# A nanobody against a loop-rich face of phosphoribosylanthranilate isomerase

The binder covers a surface made mostly of loops on N-(5'-phosphoribosyl)anthranilate isomerase from Flavobacteriales. This patch offers acidic side chains, exposed backbone and nonpolar residues such as proline, isoleucine and leucine.

Target sequence: MVIKVCGLNDINNINQLMNLNLDLMGLIFYNKSPRFFDLNFLPKSTKKYVGVFVNESIEVIKNKVRKYNLEYVQLHGDESKDFCEEISAFCKVIKAFRIDENFKMSETEIYSNHCKYYLFDTLTKSYGGSGEKFNWDVLLNYNHKKEFILSGGISLESTKEIVNIKKKLPKLIGIDINSKFEIIPGLKNTEKIKKFIKSIK

Starting nanobody (VHH): QVQLVESGGGLVQAEGSLRLSCLVSGDISRIYRMGWYRQAPGKQREFVARIYILGITRYADSVRGRFTISKDNSKKTLYLQMGSLQPEDTAVYYCRLLSGALYWGQGTQVTVSS

Structure prediction before any mutation:
């Protein structure tokens, strides 16, 4: 299973994570994010970098791909299929969908030929107490060929649920972790990440 | 809406010291990270130092051991204490923070003569 750690912006975090059994390291290039990547350099890495963009121009994306040798461009905004096609000419594309229990999986079909993976970002509902957990059972409606990465609110406590739902979802190829593995936004808790990797792999 | 005003730059001889200040128009106690960047003539703007809300600090390799970043929440001020200055440290220094949007100061010139 592919493991992606997103929202990296601390050089010590990046150096520590290179030594762990994970696959993808995510850099956020959306300047309204508290996890916005602003180091202006990266150490050489044996891991692959993913640039995360929200409704950004082709020119900026291309410059970041070149500057940081990005393996993937993750499009996390409202980007069209045509925009995904344009990016795919120079970098592998991950198209992210922000989903809830009402999301129609058919909305993904037009993107299938224009990206390498989907990413399903499962929003946590801001509903009191027991209503905050997103039920991943909506993913059982997914019957398409495109492989996907599961994201959104994943924590150490999610491990058993991930193992169980992976058995039911042959197209789930990876998981993406971020905010539940931080000391503060943009500064990861690498010991917590290490525990998570051991529990999944 | 947030204004950043740098001060404390100037001309200094090699091995000298300077202290830069960045006065922020708003409350800095809730800002996750603040920092200093610099731009030498004909060069790209580069990271110098960062301080996180919890007091953790980070430095570029070229300044580690010579520069110290700090902040004073009550004075709404970010500092950069620069020691053992070398001609290579000559640049415009910018303070920067992220608070809903990205904010830069106007910059202050530091010139280190040999």
């Amino acid at each position: 299973m592919v493991i992606k750690v997103c929202g990296l912006n601390d050089i010590n975090n990046i150096n520590q994570l290179m030594n762990l059994n994970l696959d993808l390291m995510g850099l956020i290039f959306y300047n309204k994010s508290p996890r916005f990547f602003d180091l202006n350099f990266l150490p050489k890495s044996t891991k692959k970098y993913v640039g995360v963009f929200v409704n950004e121009s082709i020119e900026v994306i291309k410059n970041k791909v070149r500057k940081y040798n990005l393996e993937y461009v993750q499009l996390h905004g409202d980007e069209s299929k045509d925009f995904c096609e344009e990016i795919s000419a120079f970098c592998k594309v991950i198209k992210a969908f922000r989903i809830d229990e009402n999301f129609k999986m058919s909305e993904t079909e037009i993107y299938s030929n224009h990206c390498k993976y989907y990413l399903f970002d499962t929003l946590t509902k801001s509903y009191g107490g027991s209503g905050e957990k997103f039920n991943w059972d909506v993913l059982l409606n997914y019957n398409h060929k495109k492989e996907f990465i599961l994201s959104g609110g994943i924590s150490l406590e999610s491990t058993k649920e991930i193992v169980n739902i992976k058995k039911k979802l042959p197209k789930l190829i990876g998981i993406d972790i971020n905010s539940k593995f931080e000391i503060i936004p943009g500064l990861k808790n690498t010991e917590k990440i290490k525990k998570f990797i051991k529990s999944i792999k | 809406q947030v204004q950043l005003v740098e001060s404390g730059g100037g001309l200094v001889q090699a091995e000298g010291s300077l202290r830069l200040s960045c006065l922020v128009s708003g409350d800095i106690s809730r800002i996750y990270r603040m920092g200093w960047y610099r731009q030498a003539p004909g060069k790209q703007r580069e990271f110098v130092a960062r301080i996180y809300i919890l007091g953790i600090t980070r430095y570029a390799d070229s300044v580690r051991g010579r520069f110290t970043i700090s902040k004073d929440n009550s004075k709404k001020t970010l500092y950069l204490q620069m020691g053992s200055l070398q001609p290579e440290d000559t640049a415009v220094y910018y303070c920067r923070l992220l608070s809903g949007a990205l904010y830069w100061g106007q910059g202050t010139q530091v010139t280190v003569s040999s």

All structures and outcomes here reflect a computational model's reading of the interface, and none comes from an experiment. Residues are numbered sequentially along each chain, without an antibody scheme.

At the start, binder Arg33, Arg50 and Arg96 form salt bridges with target Asp38. The binder's CDR2 spans target Asp10 and Ile184, while CDR1 and CDR3 meet at target Pro34. Each variant is built on and compared with the reference, the best design so far, and its replacements carry forward only if it becomes the new reference.

## The CDRs across the target's loops

Replacing binder Ile53 with Thr, together with Leu98 to Tyr, is predicted to strengthen binding. Leu98 only rests on target Pro34, whereas Tyr98 lies along target Lys32, Ser33 and Pro34 and hydrogen bonds to the backbone of the first two. Thr53 gives up most of the packing on target Ile184, and binder Arg45 loses its backbone hydrogen bond to target Asn40. The tyrosine is a plausible source of the gain, though it is not tested alone here. This variant becomes the reference.

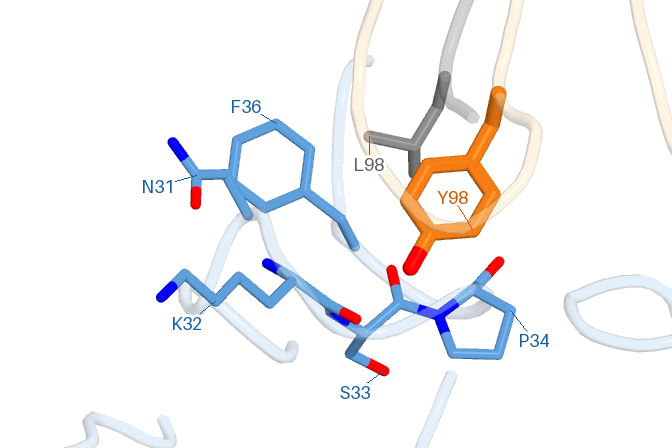
Binder Leu98 to Tyr beside target Lys32, Ser33 and Pro34, with the old side chain gray, the new one orange and target residues blue. The close-ups each come from a single predicted structure, whose polar contacts are dashed; the text goes by what most predictions agree on, which may be fewer bonds.

With binder Arg33 to Ile and Tyr52 to Phe, predicted affinity decreases sharply. Isoleucine cannot reproduce the arginine's salt bridge to target Asp38 or its hydrogen bonds to the backbone of target Pro34 and Phe36. Phenylalanine lacks the hydroxyl that bonds to target Asp10. The variant cannot be placed reliably on the target, and either loss could be responsible.

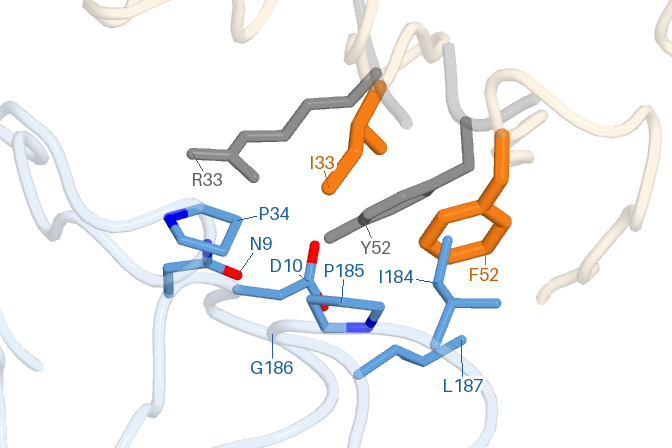
Binder Arg33 to Ile and Tyr52 to Phe, with target Asp10, Pro34, Ile184 and Leu187.

Binder Arg58 to Ser and Arg96 to Ser together increase predicted affinity. Ser58 hydrogen bonds to target Asp10 in place of a salt bridge, while Ser96 gives up the salt bridge to target Asp38 and has no lasting contact. Binder Tyr37 now packs against target Asp38, and binder Ile56 against target Leu187. Removing long side chains may let the surfaces settle closer. Both serines enter the reference.

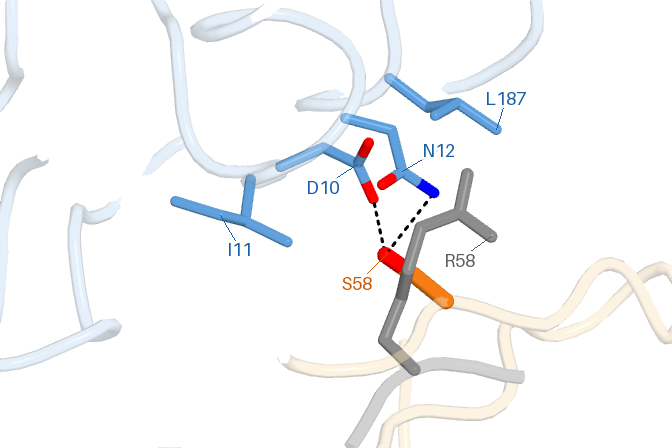
Binder Arg58 to Ser near target Asp10, Ile11, Asn12 and Leu187.

The pair Tyr52 to Met and Tyr59 to Phe in the binder is predicted to weaken binding greatly. Met52 still touches target Ile184 but loses the hydrogen bond to target Asp10 and the packing on target Leu187. Tyr59 only grazes target Ile11 and Asn12, and Phe59 makes no consistent contact, so position 52 is the likelier cause.

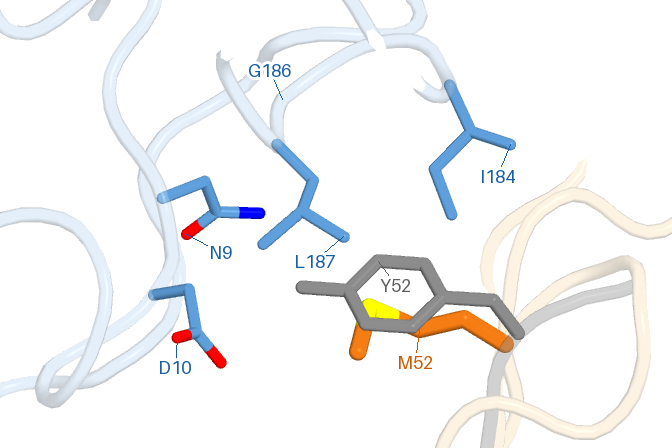
Binder Tyr52 to Met among target Asp10, Ile184 and Leu187.

## Around target Pro34 and Asp10

Predicted affinity decreases with binder Tyr32 to Trp and Tyr98 to Leu. Trp32 covers target Pro34 and Pro185 as the tyrosine does. Leu98 keeps nonpolar contact with target Pro34 and Phe36 but loses the hydrogen bonds that Tyr98 makes, in this reference, to the backbone of target Asn31 and Ser33. Binder Arg33 and Tyr37 also lose bonds to the target backbone, which new bonds from binder Arg33 and Arg50 to target Asn9 apparently do not offset.

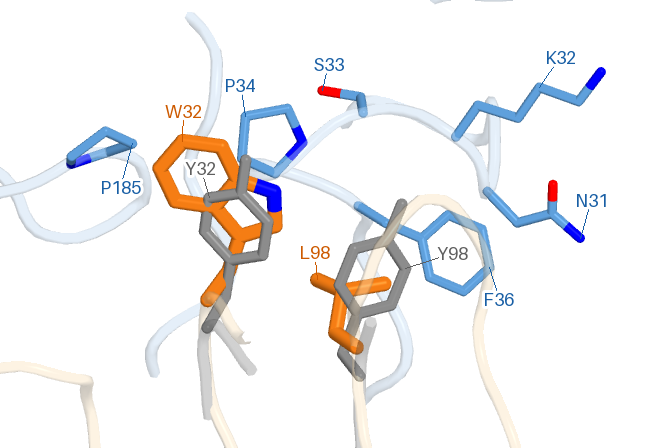
Binder Tyr32 to Trp and Tyr98 to Leu, with target Asn31, Ser33, Pro34, Phe36 and Pro185.

On its own, binder Tyr98 to Asn is predicted to weaken binding. Asn98 only brushes target Ser33 and Pro34, although binder Tyr32 and Thr53 gain packing on target Ile184. Asparagine can form hydrogen bonds, but it seems too short to reach the backbone that tyrosine engages.

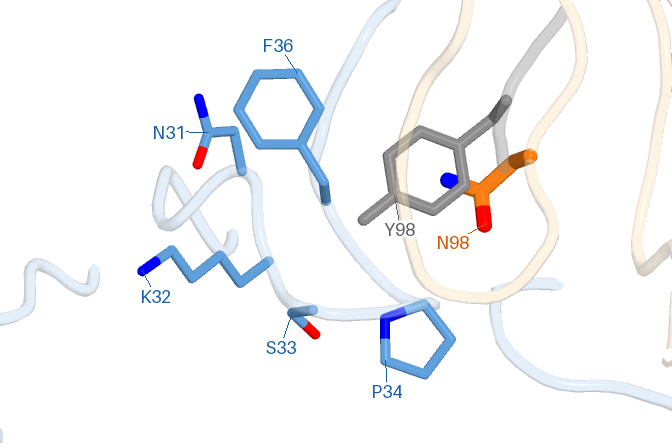
Binder Tyr98 to Asn beside target Asn31, Ser33, Pro34 and Phe36.

Changing binder Tyr52 to Arg brings a large decrease in predicted affinity. A positive charge might seem suited to target Asp10, yet no dependable binding geometry emerges. The site probably needs the flat ring that lies on target Ile184 and Leu187 while holding a hydroxyl toward the aspartate.

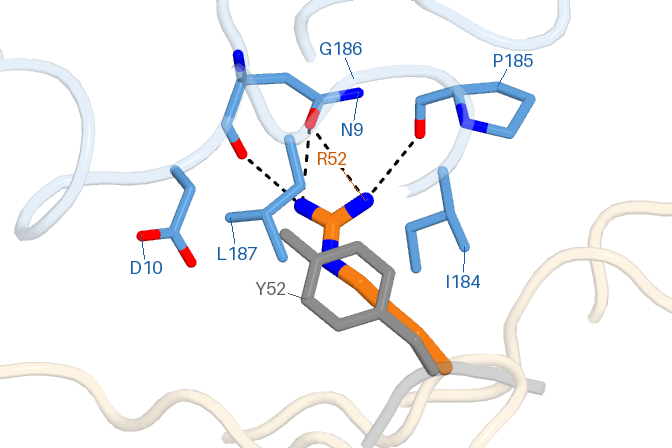
Binder Tyr52 to Arg with target Asp10, Ile184 and Leu187.

A variant with binder Tyr98 to Leu and Ala101 to Gly is predicted to bind more weakly. Position 101 makes only glancing contact near target Asn31 with either residue. Leu98 again keeps target Pro34 and Phe36 but loses the backbone hydrogen bonds, and binder Arg33, Tyr37 and Arg50 change contacts just as in the previous Leu98 variant. The repeated pattern points toward the shared leucine.

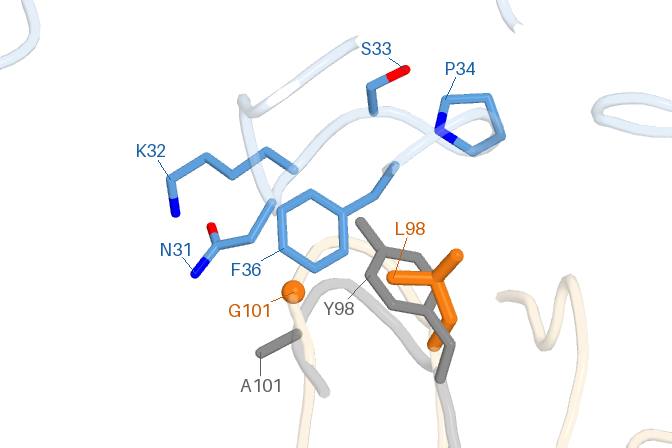
Binder Tyr98 to Leu and Ala101 to Gly near target Asn31, Lys32, Pro34 and Phe36.

Binder Arg33 to Gly is predicted to weaken binding severely. Removing the side chain takes away both the salt bridge to target Asp38 and the bonds to the backbone of target Pro34 and Phe36, and the binder's placement becomes uncertain. This single replacement suggests that Arg33 is an anchor, unlike binder Arg96, which pairs with the same aspartate at the start.

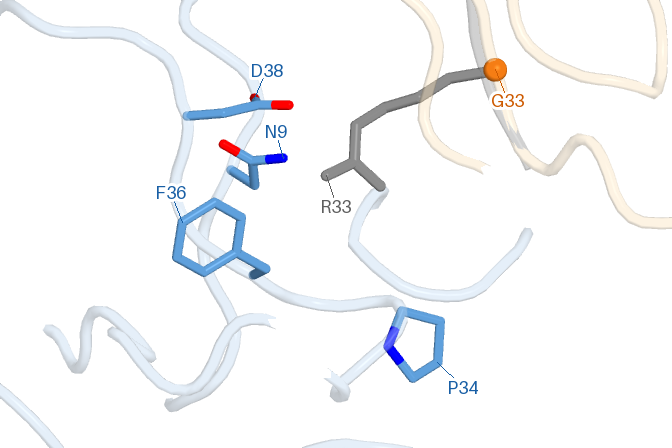
Binder Arg33 to Gly, laid onto the reference pose, with target Asn9, Pro34, Phe36 and Asp38.

For binder Ser58 to Ala, predicted affinity falls steeply. Ala58 stays within grazing distance of target Asp10, Ile11 and Asn12 but cannot hydrogen bond to the aspartate. The two side chains differ only by a hydroxyl, so small size alone appears insufficient here.

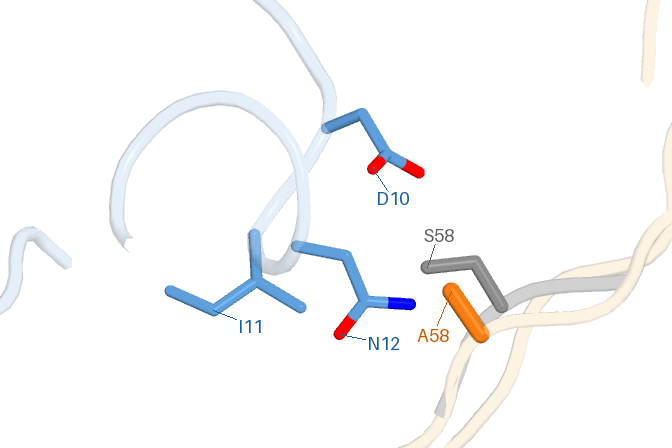
Binder Ser58 to Ala beside target Asp10, Ile11 and Asn12.

## CDR1 and target Pro185

Binder Tyr32 to Asn is predicted to strengthen binding. The ring's packing on target Pro34 and Pro185 gives way to a hydrogen bond with the backbone of Pro185. A short amide seems well placed to donate to that carbonyl, which may be worth more than covering the prolines. Asn32 joins the reference.

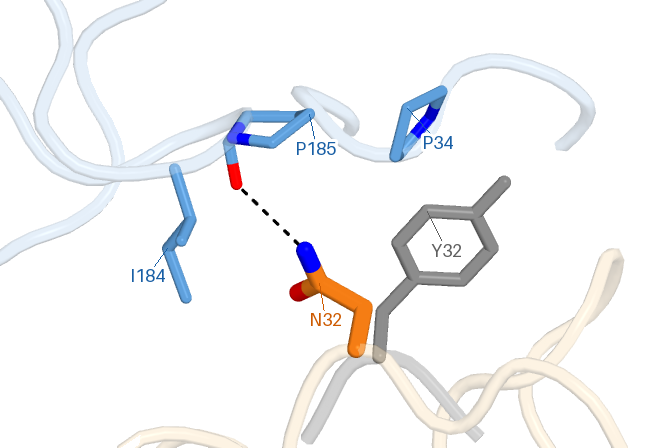
Binder Tyr32 to Asn with target Pro34, Ile184 and Pro185.

Taking binder Asn32 to Val decreases predicted affinity. Valine is similar in size but has no side-chain donor for the target Pro185 backbone, and it only skims target Pro34, Ile184 and Pro185. Binder Thr53 gains packing on target Ile184, evidently too little to compensate.

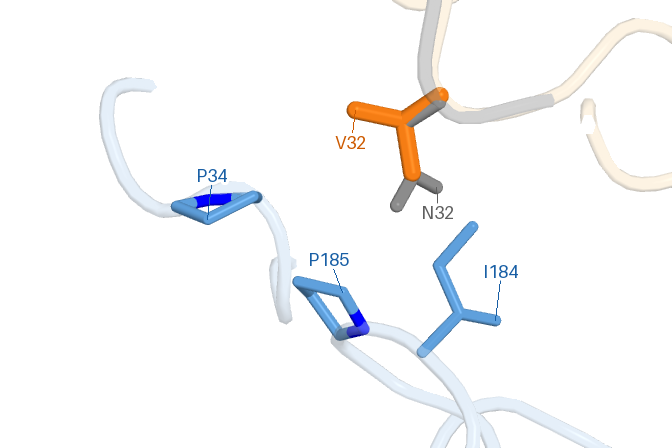
Binder Asn32 to Val with target Pro34, Ile184 and Pro185.

Combining binder Asn32 to Leu with Tyr98 to Thr is predicted to weaken binding considerably. Leu32 trades the backbone hydrogen bond for packing on target Pro34 and Pro185. Thr98 loses the whole target stretch from Asn31 to Pro34 and has only a faint contact with target Asp38. Binder Tyr52 also stops packing against target Asp10. Releasing the backbone of two loops at once may explain the size of the loss.

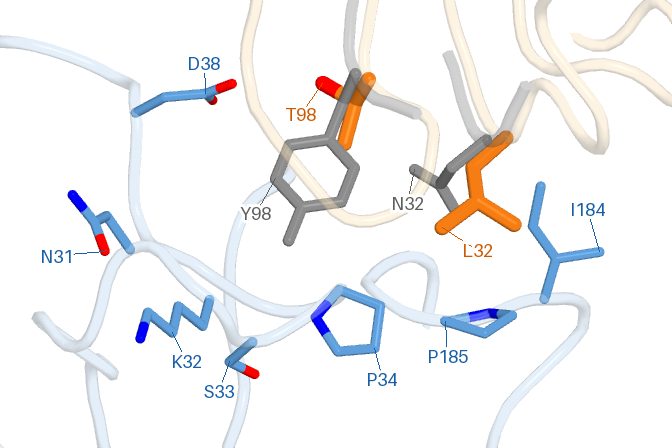
Binder Asn32 to Leu and Tyr98 to Thr, with target Asn31, Ser33, Pro34, Asp38 and Pro185.

## The CDR2 and CDR3 flanks

Predicted affinity drops sharply with binder Tyr52 to Arg and Leu102 to Tyr. The nanobody docks differently: position 52 leaves target Asp10, Ile184 and Leu187 to bond with target Asn31 and lie against Phe36 and Asp38. Position 102 moves from target Phe36 to Ile184. These contacts belong to another arrangement and do not add to the existing interface.

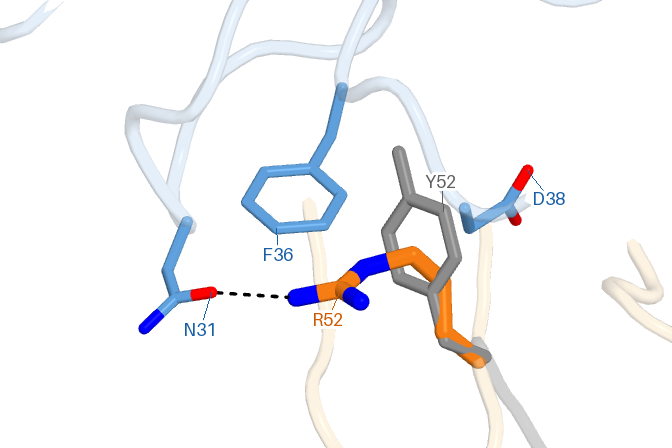
Binder Tyr52 to Arg, with the reference laid onto the new pose, near target Asn31, Phe36 and Asp38.

Binder Tyr52 to Arg with Ser58 to Arg is predicted to weaken binding greatly. The orientation changes, and both positions lose their hydrogen bonds to target Asp10. Arg52 instead forms a salt bridge with target Asp38 and bonds to the backbone of target Asn9, while Arg58 bonds to target Asn31. The altered or uncertain poses with Arg52 suggest that the tyrosine helps set the binder's orientation.

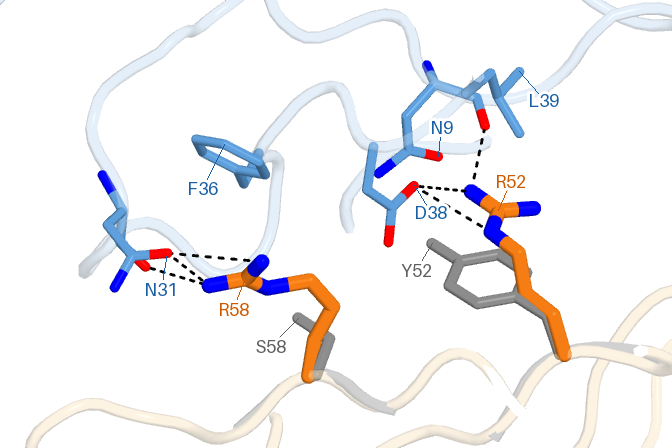
Binder Tyr52 to Arg and Ser58 to Arg, with the reference laid onto the new pose, near target Asn9, Asn31, Phe36 and Asp38.

With binder Asn32 to Tyr and Ser58 to Gln, predicted binding is much weaker. Tyr32 returns to packing on target Pro34 and Pro185, and Gln58 presses against target Asp10 and Ile11 without the serine's hydrogen bond. Binder Tyr52 loses packing on target Asp10, binder Ile56 loses target Ile183, and binder Tyr98 loses its bond to the target Lys32 backbone. The drop exceeds the earlier gain from Asn32, so the longer glutamine probably contributes.

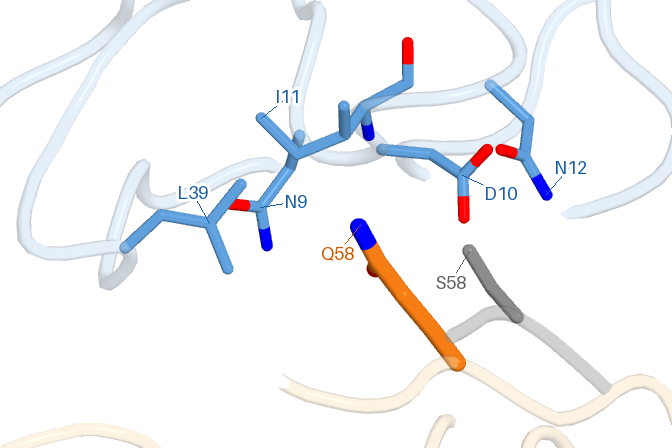
Binder Ser58 to Gln near target Asn9, Asp10, Ile11 and Asn12.

Trimming binder Tyr98 to Ala greatly decreases predicted affinity. The methyl group makes no sustained contact, so the backbone bonds and packing along target Asn31 to Pro34 disappear. Binder Arg33 also loses its bond to the target Phe36 backbone, which suggests that the tyrosine helps support this anchor.

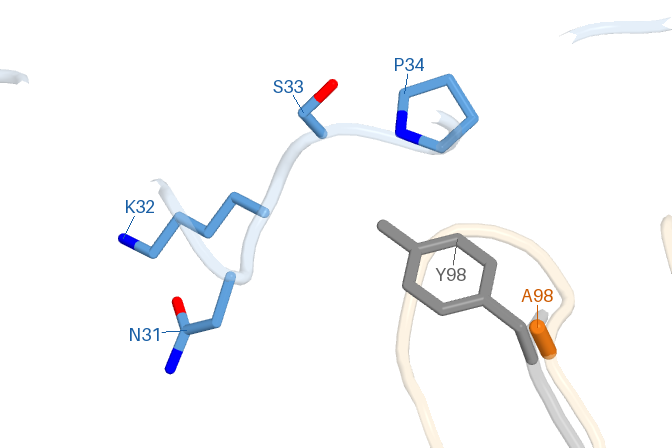
Binder Tyr98 to Ala beside target Asn31, Lys32, Ser33 and Pro34.

Binder Tyr59 to Met leaves predicted affinity essentially unchanged. Both side chains only graze target Ile11, consistent with a position at the rim of the interface. The reference keeps Tyr59.

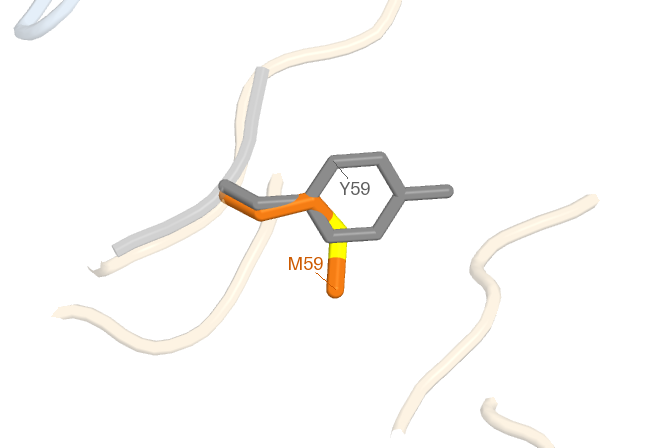
Binder Tyr59 to Met, with no target residue near enough to be drawn.

## The whole interface

The best design carries Tyr32 to Asn, Ile53 to Thr, Arg58 to Ser, Arg96 to Ser and Leu98 to Tyr. It is predicted to bind much more strongly than the starting nanobody, and its interface is modelled with confidence.

Final sequence: QVQLVESGGGLVQAEGSLRLSCLVSGDISRINRMGWYRQAPGKQREFVARIYTLGITSYADSVRGRFTISKDNSKKTLYLQMGSLQPEDTAVYYCSLYSGALYWGQGTQVTVSS

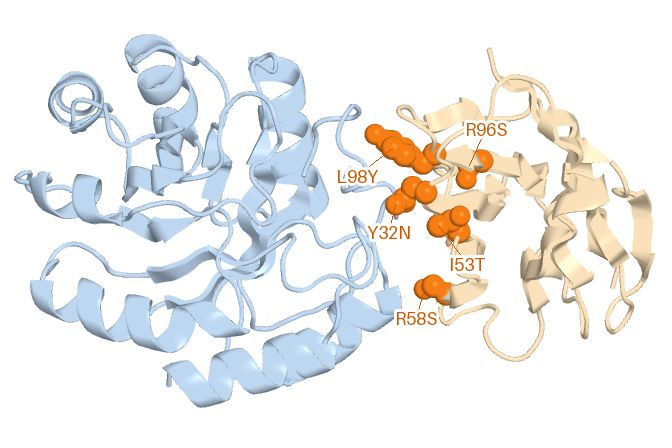
The final complex, with the target pale blue, the binder pale orange and side chains that differ from the start as orange spheres.

The predictions favor a binder that surrounds target Asp38 with salt bridges from Arg33 and Arg50 and hydrogen bonding from Tyr37, though only Arg33 among these is tested by replacement. At target Asp10 they favor hydroxyls: a compact serine at binder position 58, and a tyrosine at 52 whose ring also covers target Ile184 and Leu187. Exposed target backbone is best met by donors of suitable reach, a long aromatic Tyr98 for target Asn31 to Ser33 and a short Asn32 for target Pro185. Around these, binder Phe47, Leu54, Ile56 and Leu102 supply nonpolar packing, while position 59 tolerates methionine and position 96 needs no charge.

The predictions disfavor removing binder Arg33, putting a nonpolar or aromatic residue at 32, shortening Tyr98, and exchanging Tyr52 or Ser58 for side chains that lose the hydrogen bond to target Asp10. Despite the acidic residues on this surface, well-placed hydrogen bonds appear to serve predicted binding better than additional arginines.